# Mutating a minibinder against an Aureispira outer membrane β-barrel

The target was an outer membrane β-barrel protein, or possibly one domain of it, from an unclassified Aureispira.

Target sequence: MLNLRKILFASTLAFATVLFSFNTMEAQTKKGNFMIGGELGLSTASSTVSVNGSETEGSSATQFNIAPSVGYFFVNNFATGIGIDYTLSTVKNNNRDELDSDLLFGPFLRYYIPFGDKALFFETDFGYGNSTDNITINNEQQLAVTNVFAFSIGPGFTIFSNDNIGIEALAKYNFASSNSILTANGVETTSYSLTHAFDFSIGLQVYLGRK

Starting 72-residue binder: MSEEEFVEELKKLLREFYNGDEELVELYFRMIMKEYYKSNELPYTEIFLKNKNGTLIAIFDGGEPYVYFFPK

Co-folded model of the target and the binder:
């Protein structure tokens, strides 16, 4: 336990020292520049079922996500902007596939710590989505309304290929909540859900500026 | 609880929650099972359903499912 605390303290101090030592400003993240780009993410999960000592696949879930964005550096190394997050989810269970899609949009903030042709960055995102579905129950159409709020935060790392292009990787914590109301068959149901997630994504950014 | 126990308990509690309306039971059973299968890659998920009969809660903690019904 004592050795773990010393390792954690030394690691925290070393990280803080590295951050404090980099005061360079890069052409890509200069005040007044725009950034246009996006990220891609993929995740899968599966279960297995054992039958007579043989394992077979029971069910699986796959999520694909694409997140285009545009941003503006309102001060050096600090950008704000808007993004869209489009997520496709599939769930396979015993020869049945269900497809689900979610669309979120909202603002983000990103702070860069550049060092040479590389940078660390931290990003926080807010997302909002709304959907309205008509569903048929007992040959009557019913309206389902869902509201989604999402928040994400996490570090990333960029390699600048040139003055205009960066390739990046992000790891984020995500929090999402949703609320839904459906009245059907004389019954009003309200639904509320919370989800916590960690994800990893890769992306490409184009940095555009005035000379 | 195990997935088999969860499926049985979820169906039982949904029937209590919807007073045996099998159309609503099937609708929300499918929704909750979809979220359960997605939860295997997630650290935590909660789902709350509320109606005049009470509150039904499904929890997926590290992929392990639980379900409860708190009647009014």
């Amino acid at each position: 336990m004592l050795n773990l605390r010393k390792i954690l303290f030394a690691s925290t101090l070393a990280f803080a020292t590295v951050l404090f030592s980099f005061n360079t400003m890069e052409a890509q993240t200069k005040k007044g520049n725009f950034m246009i780009g996006g990220e891609l993410g993929l995740s899968t999960a599966s279960s297995t079922v054992s039958v007579n000592g043989s394992e077979t696949e029971g069910s699986s879930a796959t999520q694909f996500n694409i997140a285009p964005s545009v941003g503006y550096f309102f001060v050096n190394n600090f950008a704000t902007g808007i993004g869209i997050d489009y997520t496709l989810s599939t769930v396979k269970n015993n020869n049945r596939d269900e497809l689900d899609s979610d669309l979120l949009f909202g603002p983000f903030l990103r702070y860069y710590i550049p060092f040479g042709d590389k940078a660390l960055f931290f990003e926080t995102d807010f997302g909002y989505g709304n959907s309205t579905d008509n569903i048929t129950i007992n040959n009557e159409q019913q309206l389902a309304v869902t509201n989604v709020f999402a928040f994400s935060i996490g570090p990333g790392f960029t390699i600048f290929s040139n003055d205009n292009i960066g390739i990046e990787a992000l790891a984020k914590y995500n929090f999402a909540s949703s609320n839904s109301i459906l009245t059907a068959n004389g019954v009003e149901t309200t639904s509320y859900s919370l989800t916590h997630a960690f994800d990893f994504s890769i992306g490409l950014q184009v940095y555009l500026g005035r000379k | 609880m195990s997935e088999e126990e969860f499926v049985e308990e979820l169906k039982k509690l949904l029937r209590e929650f919807y007073n045996g309306d099998e159309e609503l039971v099937e609708l929300y059973f499918r929704m909750i099972m979809k979220e359960y299968y997605k939860s295997n890659e997630l650290p935590y998920t909660e789902i709350f359903l509320k109606n005049k009969n009470g509150t039904l809660i499904a929890i997926f903690d590290g992929g392990e499912p639980y379900v409860y019904f708190f009647p009014k």

Every structure shown here, and every gain, loss or tie, was computed rather than measured.

The site lay mostly on the target's strands. Binder strand 1 paired through its backbone with target T190, Y192, L194 and H196. Binder helix 2 lay across the neighboring surface, including target V91, E98 and D100, while helix 1 reached target V187 and T189. Each mutant was made from the baseline, the best design at that point, and compared with it.

## Y to I at position 18

Binder Y18, in helix 1, rested against target V187 and T189 and hydrogen-bonded to T189. With isoleucine there, the predicted hold on the target was far looser than the baseline's. The mutant could not be placed reliably, so it was dropped. A short, branched side chain probably could not replace the broad ring.

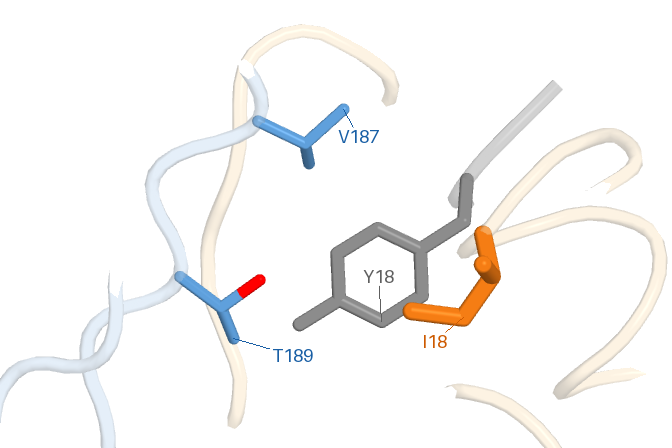
Y to I at position 18 beside target V187 and T189, with the old side chain gray, the new one orange and target residues blue. These views use one predicted model apiece and draw its polar contacts as dashes; some don't hold up in repeat predictions, and the text doesn't count them.

## K to R at position 50 and K to Y at position 52

Binder K50 formed a backbone hydrogen bond with target T190, and loop residue K52 grazed target V187. Predicted affinity after the two mutations turned out much lower, and both were discarded. No dependable complex emerged. Arginine can make the same backbone bond as lysine, so the old contacts did not explain the loss.

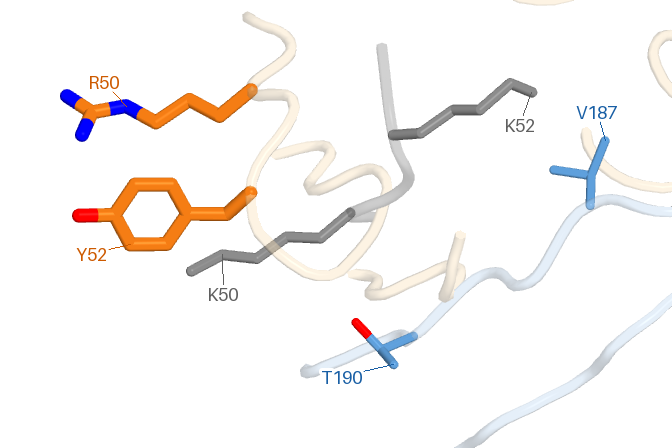
K to R at position 50 and K to Y at position 52, overlaid on the baseline's pose near target V187 and T190.

## L to I at position 24 and R to A at position 30

In helix 2, binder L24 leaned on target V187, while R30 formed a salt bridge with target E98 close to the like-charged R96. Relative to the baseline, computed affinity was sharply lowered, and neither mutation was kept. The binding geometry became uncertain. Either β-branching within the helix or removal of the long arginine could have been responsible.

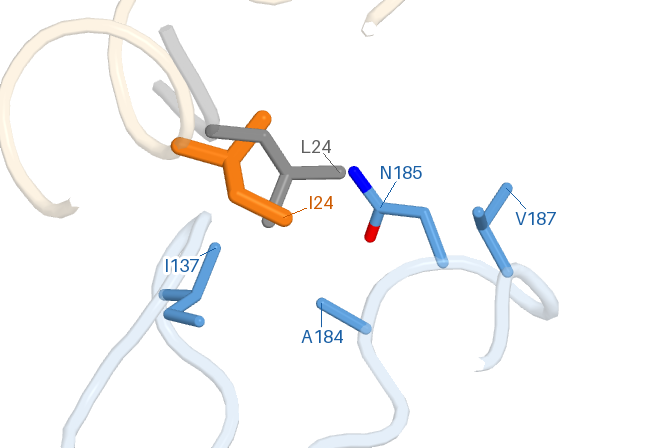
L to I at position 24, with target I137, A184, N185 and V187.

## N to Q at position 40

Binder N40, late in helix 2, only brushed target A45. With glutamine in place, the mutant was predicted to outbind the baseline, and it became the new baseline. Q40 extended the same amide by one methylene but still only brushed A45, so the contacts offered no clear reason for the gain.

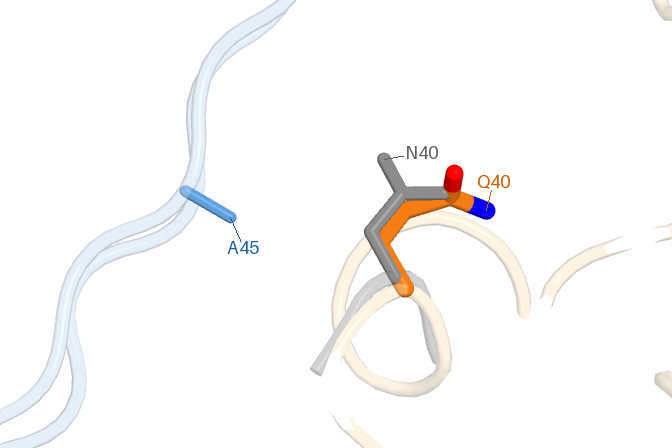
N to Q at position 40 near target A45.

## Y to N at position 18

This mutant exchanged binder Y18, the ring against target V187 and T189, for a small amide. The modelled effect on binding was negative, and tyrosine stayed. N18 made no lasting contact, although binder F17 now met target T189 and binder K34 bridged to target E98. A polar group without the ring's reach and surface was apparently insufficient.

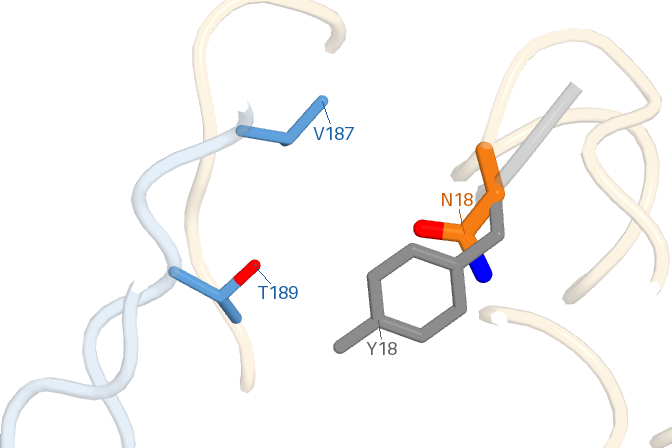
Y to N at position 18, with target V187 and T189.

## E to L at position 23

Binder E23, in helix 2, lay against target I137. The leucine mutant's predicted hold was neither firmer nor looser than the baseline's, and it was not adopted. L23 only skimmed target I137, N138 and N185. Binder L24, E26 and R30 picked up target A184, I137 and I135 respectively, while binder Y28 lost target L182. These shifts may have cancelled out.

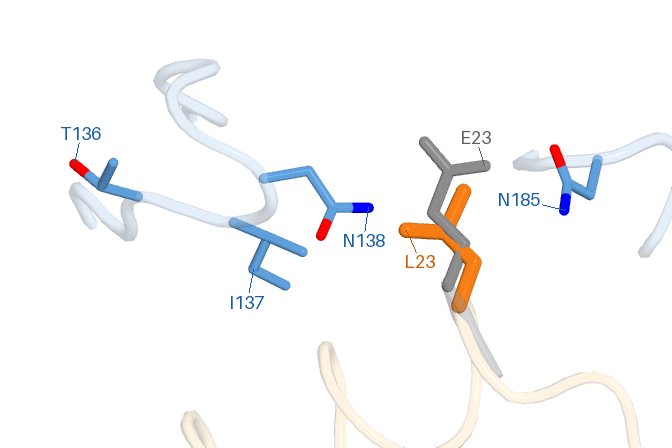
E to L at position 23 among target T136, I137, N138 and N185.

## E to L at position 41 and L to Q at position 42

Binder E41, at the end of helix 2, touched target A45, and loop residue L42 touched target A197. Computed affinity turned out higher, and both mutations entered the baseline. L41 spread over target S43, T44, A45, A61, T62 and Q63. Q42 met target T195, and binder Q40 gained a hydrogen bond to target S59. Leucine plausibly suited this uncharged patch of mostly small residues better than a carboxylate, although the mutations were not tested separately.

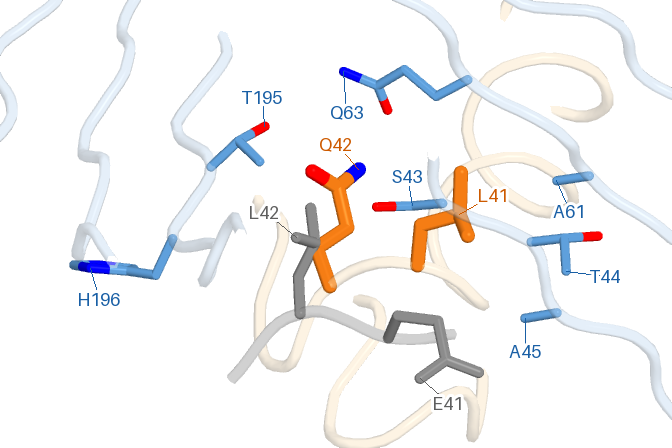
E to L at position 41 and L to Q at position 42, with target S43, T44, A45, A61, Q63, T195 and H196.

## T to M at position 45

Binder T45, in strand 1, lightly touched target L194 and T195. With methionine, predicted affinity was neither raised nor lowered, so threonine remained. M45 added target S193 to those glancing contacts, but its extra length seemed to find nothing to fill.

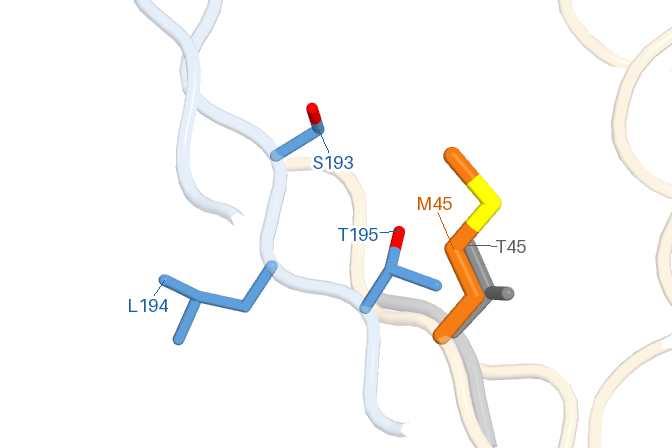
T to M at position 45 alongside target S193, L194 and T195.

## N to R at position 51

Binder N51, at the end of strand 1, sat against target V187. With arginine in place, the mutant appeared to match the baseline in predicted binding and was set aside. R51 kept that contact, while binder Y28 lost target L182. The added charge formed no salt bridge, which may explain why it brought no benefit.

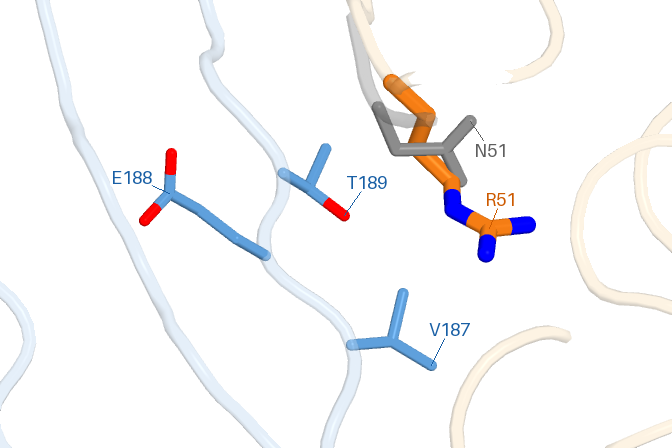
N to R at position 51 near target V187, E188 and T189.

## Y to L at position 18 and K to V at position 38

Binder Y18 covered target V187 and T189. Binder K38, in helix 2, lay along target S89 and V91 and formed a salt bridge with D100. The predicted effect of replacing both was negative, and the baseline stood.

L18 scarcely reached T189, and V38 only grazed target A61, Q63 and V91. Binder F17 and L24 gained target T189 and A184 respectively, and binder E35 was no longer close to the like-charged D100. These changes apparently did not offset the lost ring and salt bridge, whose separate costs were unknown.

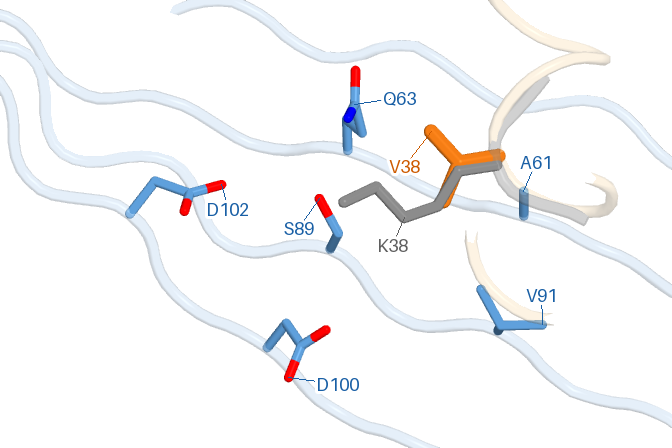
K to V at position 38, with target A61, Q63, S89, V91, D100 and D102.

## K to P at position 50

Binder K50 paired through its backbone with target T190. Judged against the baseline, the proline mutant's modelled hold was far looser, and it was rejected. P50 touched target Y192 but lost the backbone bond, as might be expected of a residue with no amide hydrogen and a restricted backbone.

The disturbance spread. Binder Y18 lost target V187 and its hydrogen bond to T189, and binder D21 lost its bond to target N185. Binder L24 shifted onto target T189, and binder E23 bonded to target Q142 near the like-charged E140. The strand pairing had probably helped position the helices.

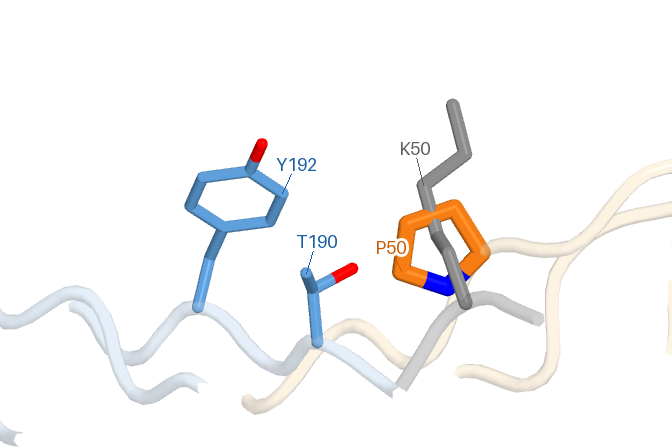
K to P at position 50 beside target T190 and Y192.

## L to F at position 41 and T to W at position 45

Binder L41 spanned target S43 to A45 and A61 to Q63, while binder T45 skimmed target L194 and T195. Predicted affinity with the two aromatics turned out lower, and neither was retained.

F41 kept only the S43 to A45 stretch, and binder Q40 lost its bond to target S59. W45 lay against target T195 and hydrogen-bonded to S193, while binder K34 gained contact with target V91 and a salt bridge to E98. The rigid phenyl ring may have fitted less well than leucine, but a cost from tryptophan could not be excluded.

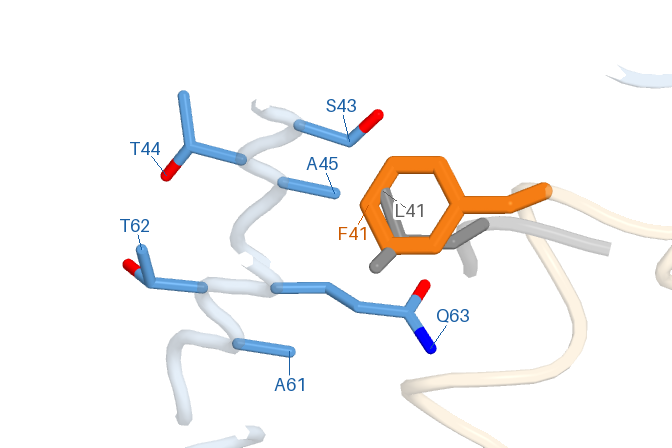
L to F at position 41, with target S43, T44, A45, A61, T62 and Q63.

## Q to R at position 42 and P to L at position 43

Binder Q42 touched target T195, and P43, opening strand 1, rested on target H196, A197 and F198. Computed affinity was raised by this pair, and both were carried into the baseline.

R42 reached both T195 and A197. L43 gave up F198 but kept H196 and A197 and added a backbone hydrogen bond with H196. Binder T45 also settled against T195. Replacing proline frees a backbone amide, which probably extended the strand pairing, although the arginine may have contributed too.

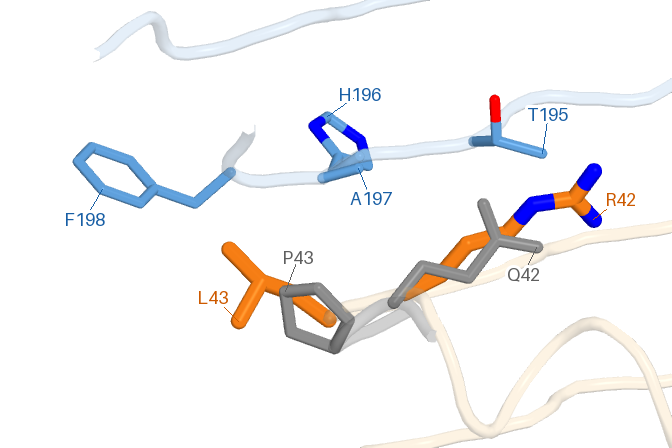
Q to R at position 42 and P to L at position 43, with target T195, H196, A197 and F198.

## Y to L at position 18 and Y to D at position 28

Binder Y18 contacted target V187 and T189, and Y28, in helix 2, contacted target L182 and T189. With both replaced, the mutant was predicted to underperform the baseline badly and was abandoned. It had no trustworthy placement on the target. Removing both rings and bringing a charge near L182 probably undermined this largely nonpolar patch.

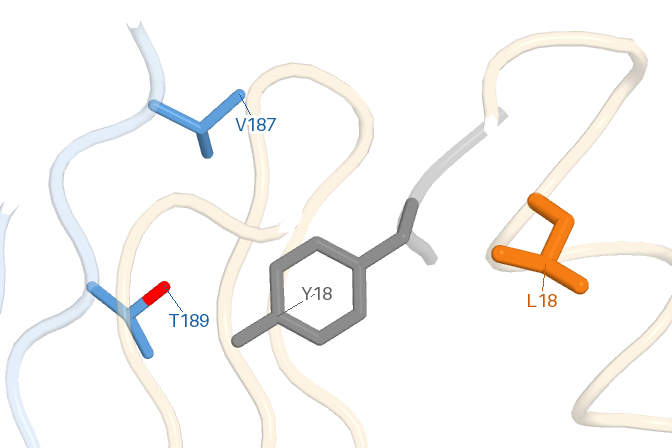
Y to L at position 18, overlaid on the baseline's pose beside target V187 and T189.

## K to N at position 34

Binder K34, in helix 2, formed salt bridges with target E98 and D100. The computed effect of asparagine on binding was neutral, and lysine was retained. N34 still touched E98 but formed neither bridge. These ion pairs may have added little, as often happens when pairing barely repays the cost of shedding water.

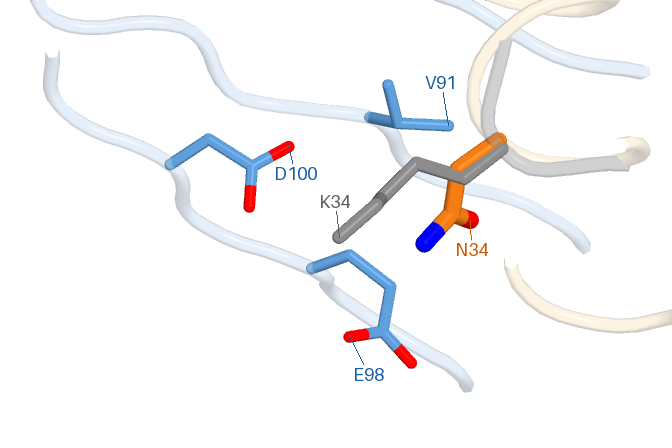
K to N at position 34, with target V91, E98 and D100.

## Y to Q at position 37 and F to L at position 48

Binder Y37, in helix 2, lay over target S59, V91 and N93 and hydrogen-bonded to N93. Binder F48 met target Y192 through both packing and a backbone bond. The mutant's predicted hold was about as firm as that of the baseline, which was kept. Q37 lost only N93, and L48 preserved both interactions with Y192. Medium-sized side chains seemed adequate at these positions.

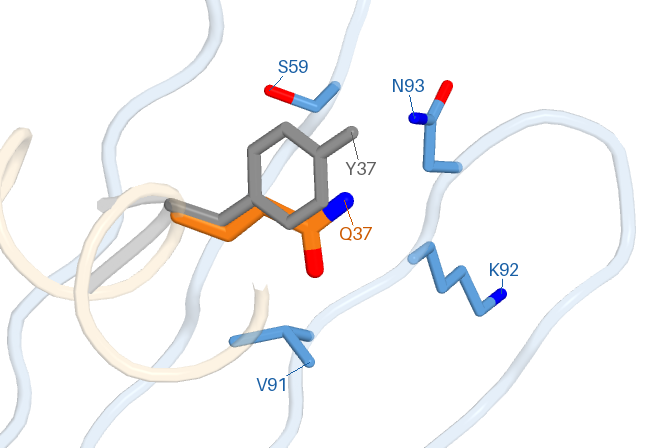
Y to Q at position 37 near target S59, V91, K92 and N93.

## Y to F at position 18 and R to F at position 30

Binder Y18 hydrogen-bonded to target T189 and touched V187, while binder R30 lay against the like-charged target R96. Modelled affinity turned out essentially unchanged, so the baseline stayed.

F18 kept both neighbors without the hydrogen bond, and F30 kept R96. Binder F17 gained target T189 as binder L49 lost it. Alongside the earlier position 18 mutants, this suggested that the ring mattered more than its hydroxyl, although relief of repulsion at position 30 could have masked a cost.

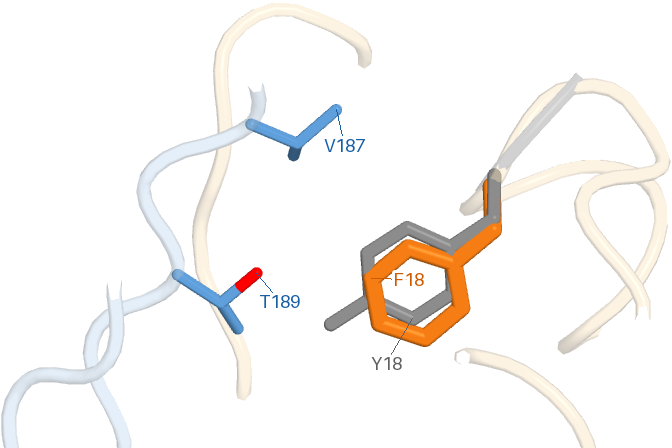
Y to F at position 18 beside target V187 and T189.

## L to K at position 24 and L to V at position 43

Binder L24 leaned on target V187. Binder L43 touched target H196 and A197 and made a backbone bond to H196. Relative to the baseline, predicted affinity was lowered, and both leucines were kept.

V43 preserved the backbone bond but packed against target F198 instead. K24 hardly reached V187, and binder Y18, D21 and E23 lost target V187, N185 and I137 respectively. A charge beside this nonpolar patch was a plausible cause, though valine's share was unresolved.

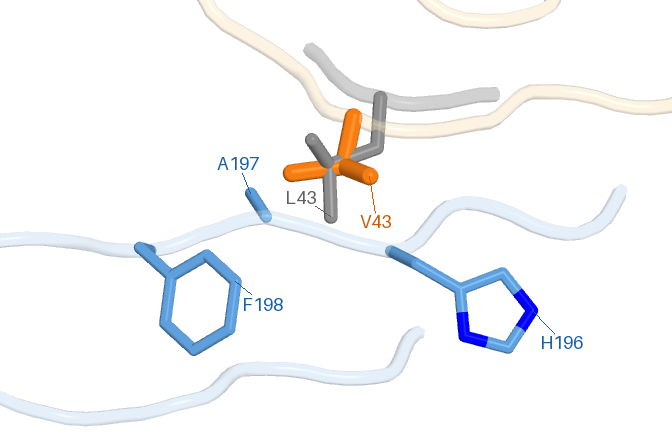
L to V at position 43, with target H196, A197 and F198.

## What this target wants from a binder

The best design carried N to Q at position 40, E to L at position 41, L to R at position 42 (by way of Q) and P to L at position 43. It was predicted to bind far better than the starting design, with a confidently modelled interface.

Final sequence: MSEEEFVEELKKLLREFYNGDEELVELYFRMIMKEYYKSQLRLYTEIFLKNKNGTLIAIFDGGEPYVYFFPK

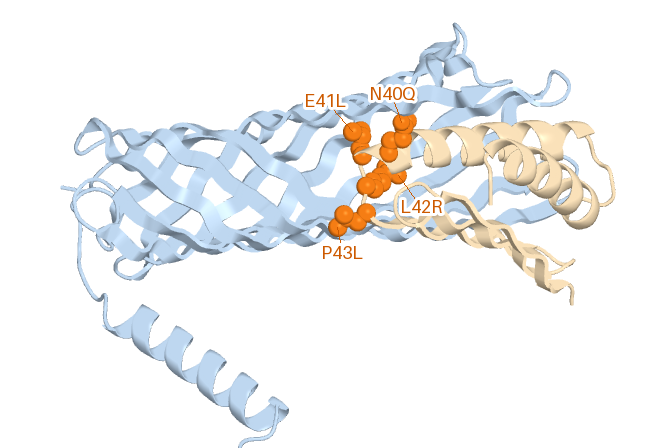
The final complex, with the target pale blue, the binder pale orange and side chains that differ from the start as orange spheres.

The predictions favored continuous backbone pairing between binder positions 43, 44, 46, 48 and 50 and the target strand from H196 to T190. Proline was best avoided there: introducing it at position 50 was very costly, and its removal from position 43 accompanied a gain.

They also favored an aromatic ring at binder position 18, supported by L24 and Y28, over target L182, V187 and T189. Every mutant with a nonaromatic residue at 18 fared worse, as did the double mutants that put a charge at 24 or 28.

Where helix 2 met strand 1, the preferred combination was glutamine at 40 bonding to target S47 and S59, leucine at 41 over the patch around target A45 and A61, and arginine and leucine at 42 and 43 along target T195 to A197. Bulky aromatics introduced together at 41 and 45 were unfavorable.

Binder K38, paired with target D100, seemed worth keeping, though it was never changed alone. Positions 23, 30, 34, 37, 45, 48 and 51 each tolerated at least one substitution without a predicted gain, suggesting that their exact side chains mattered less than the paired backbone and the nonpolar packing around it.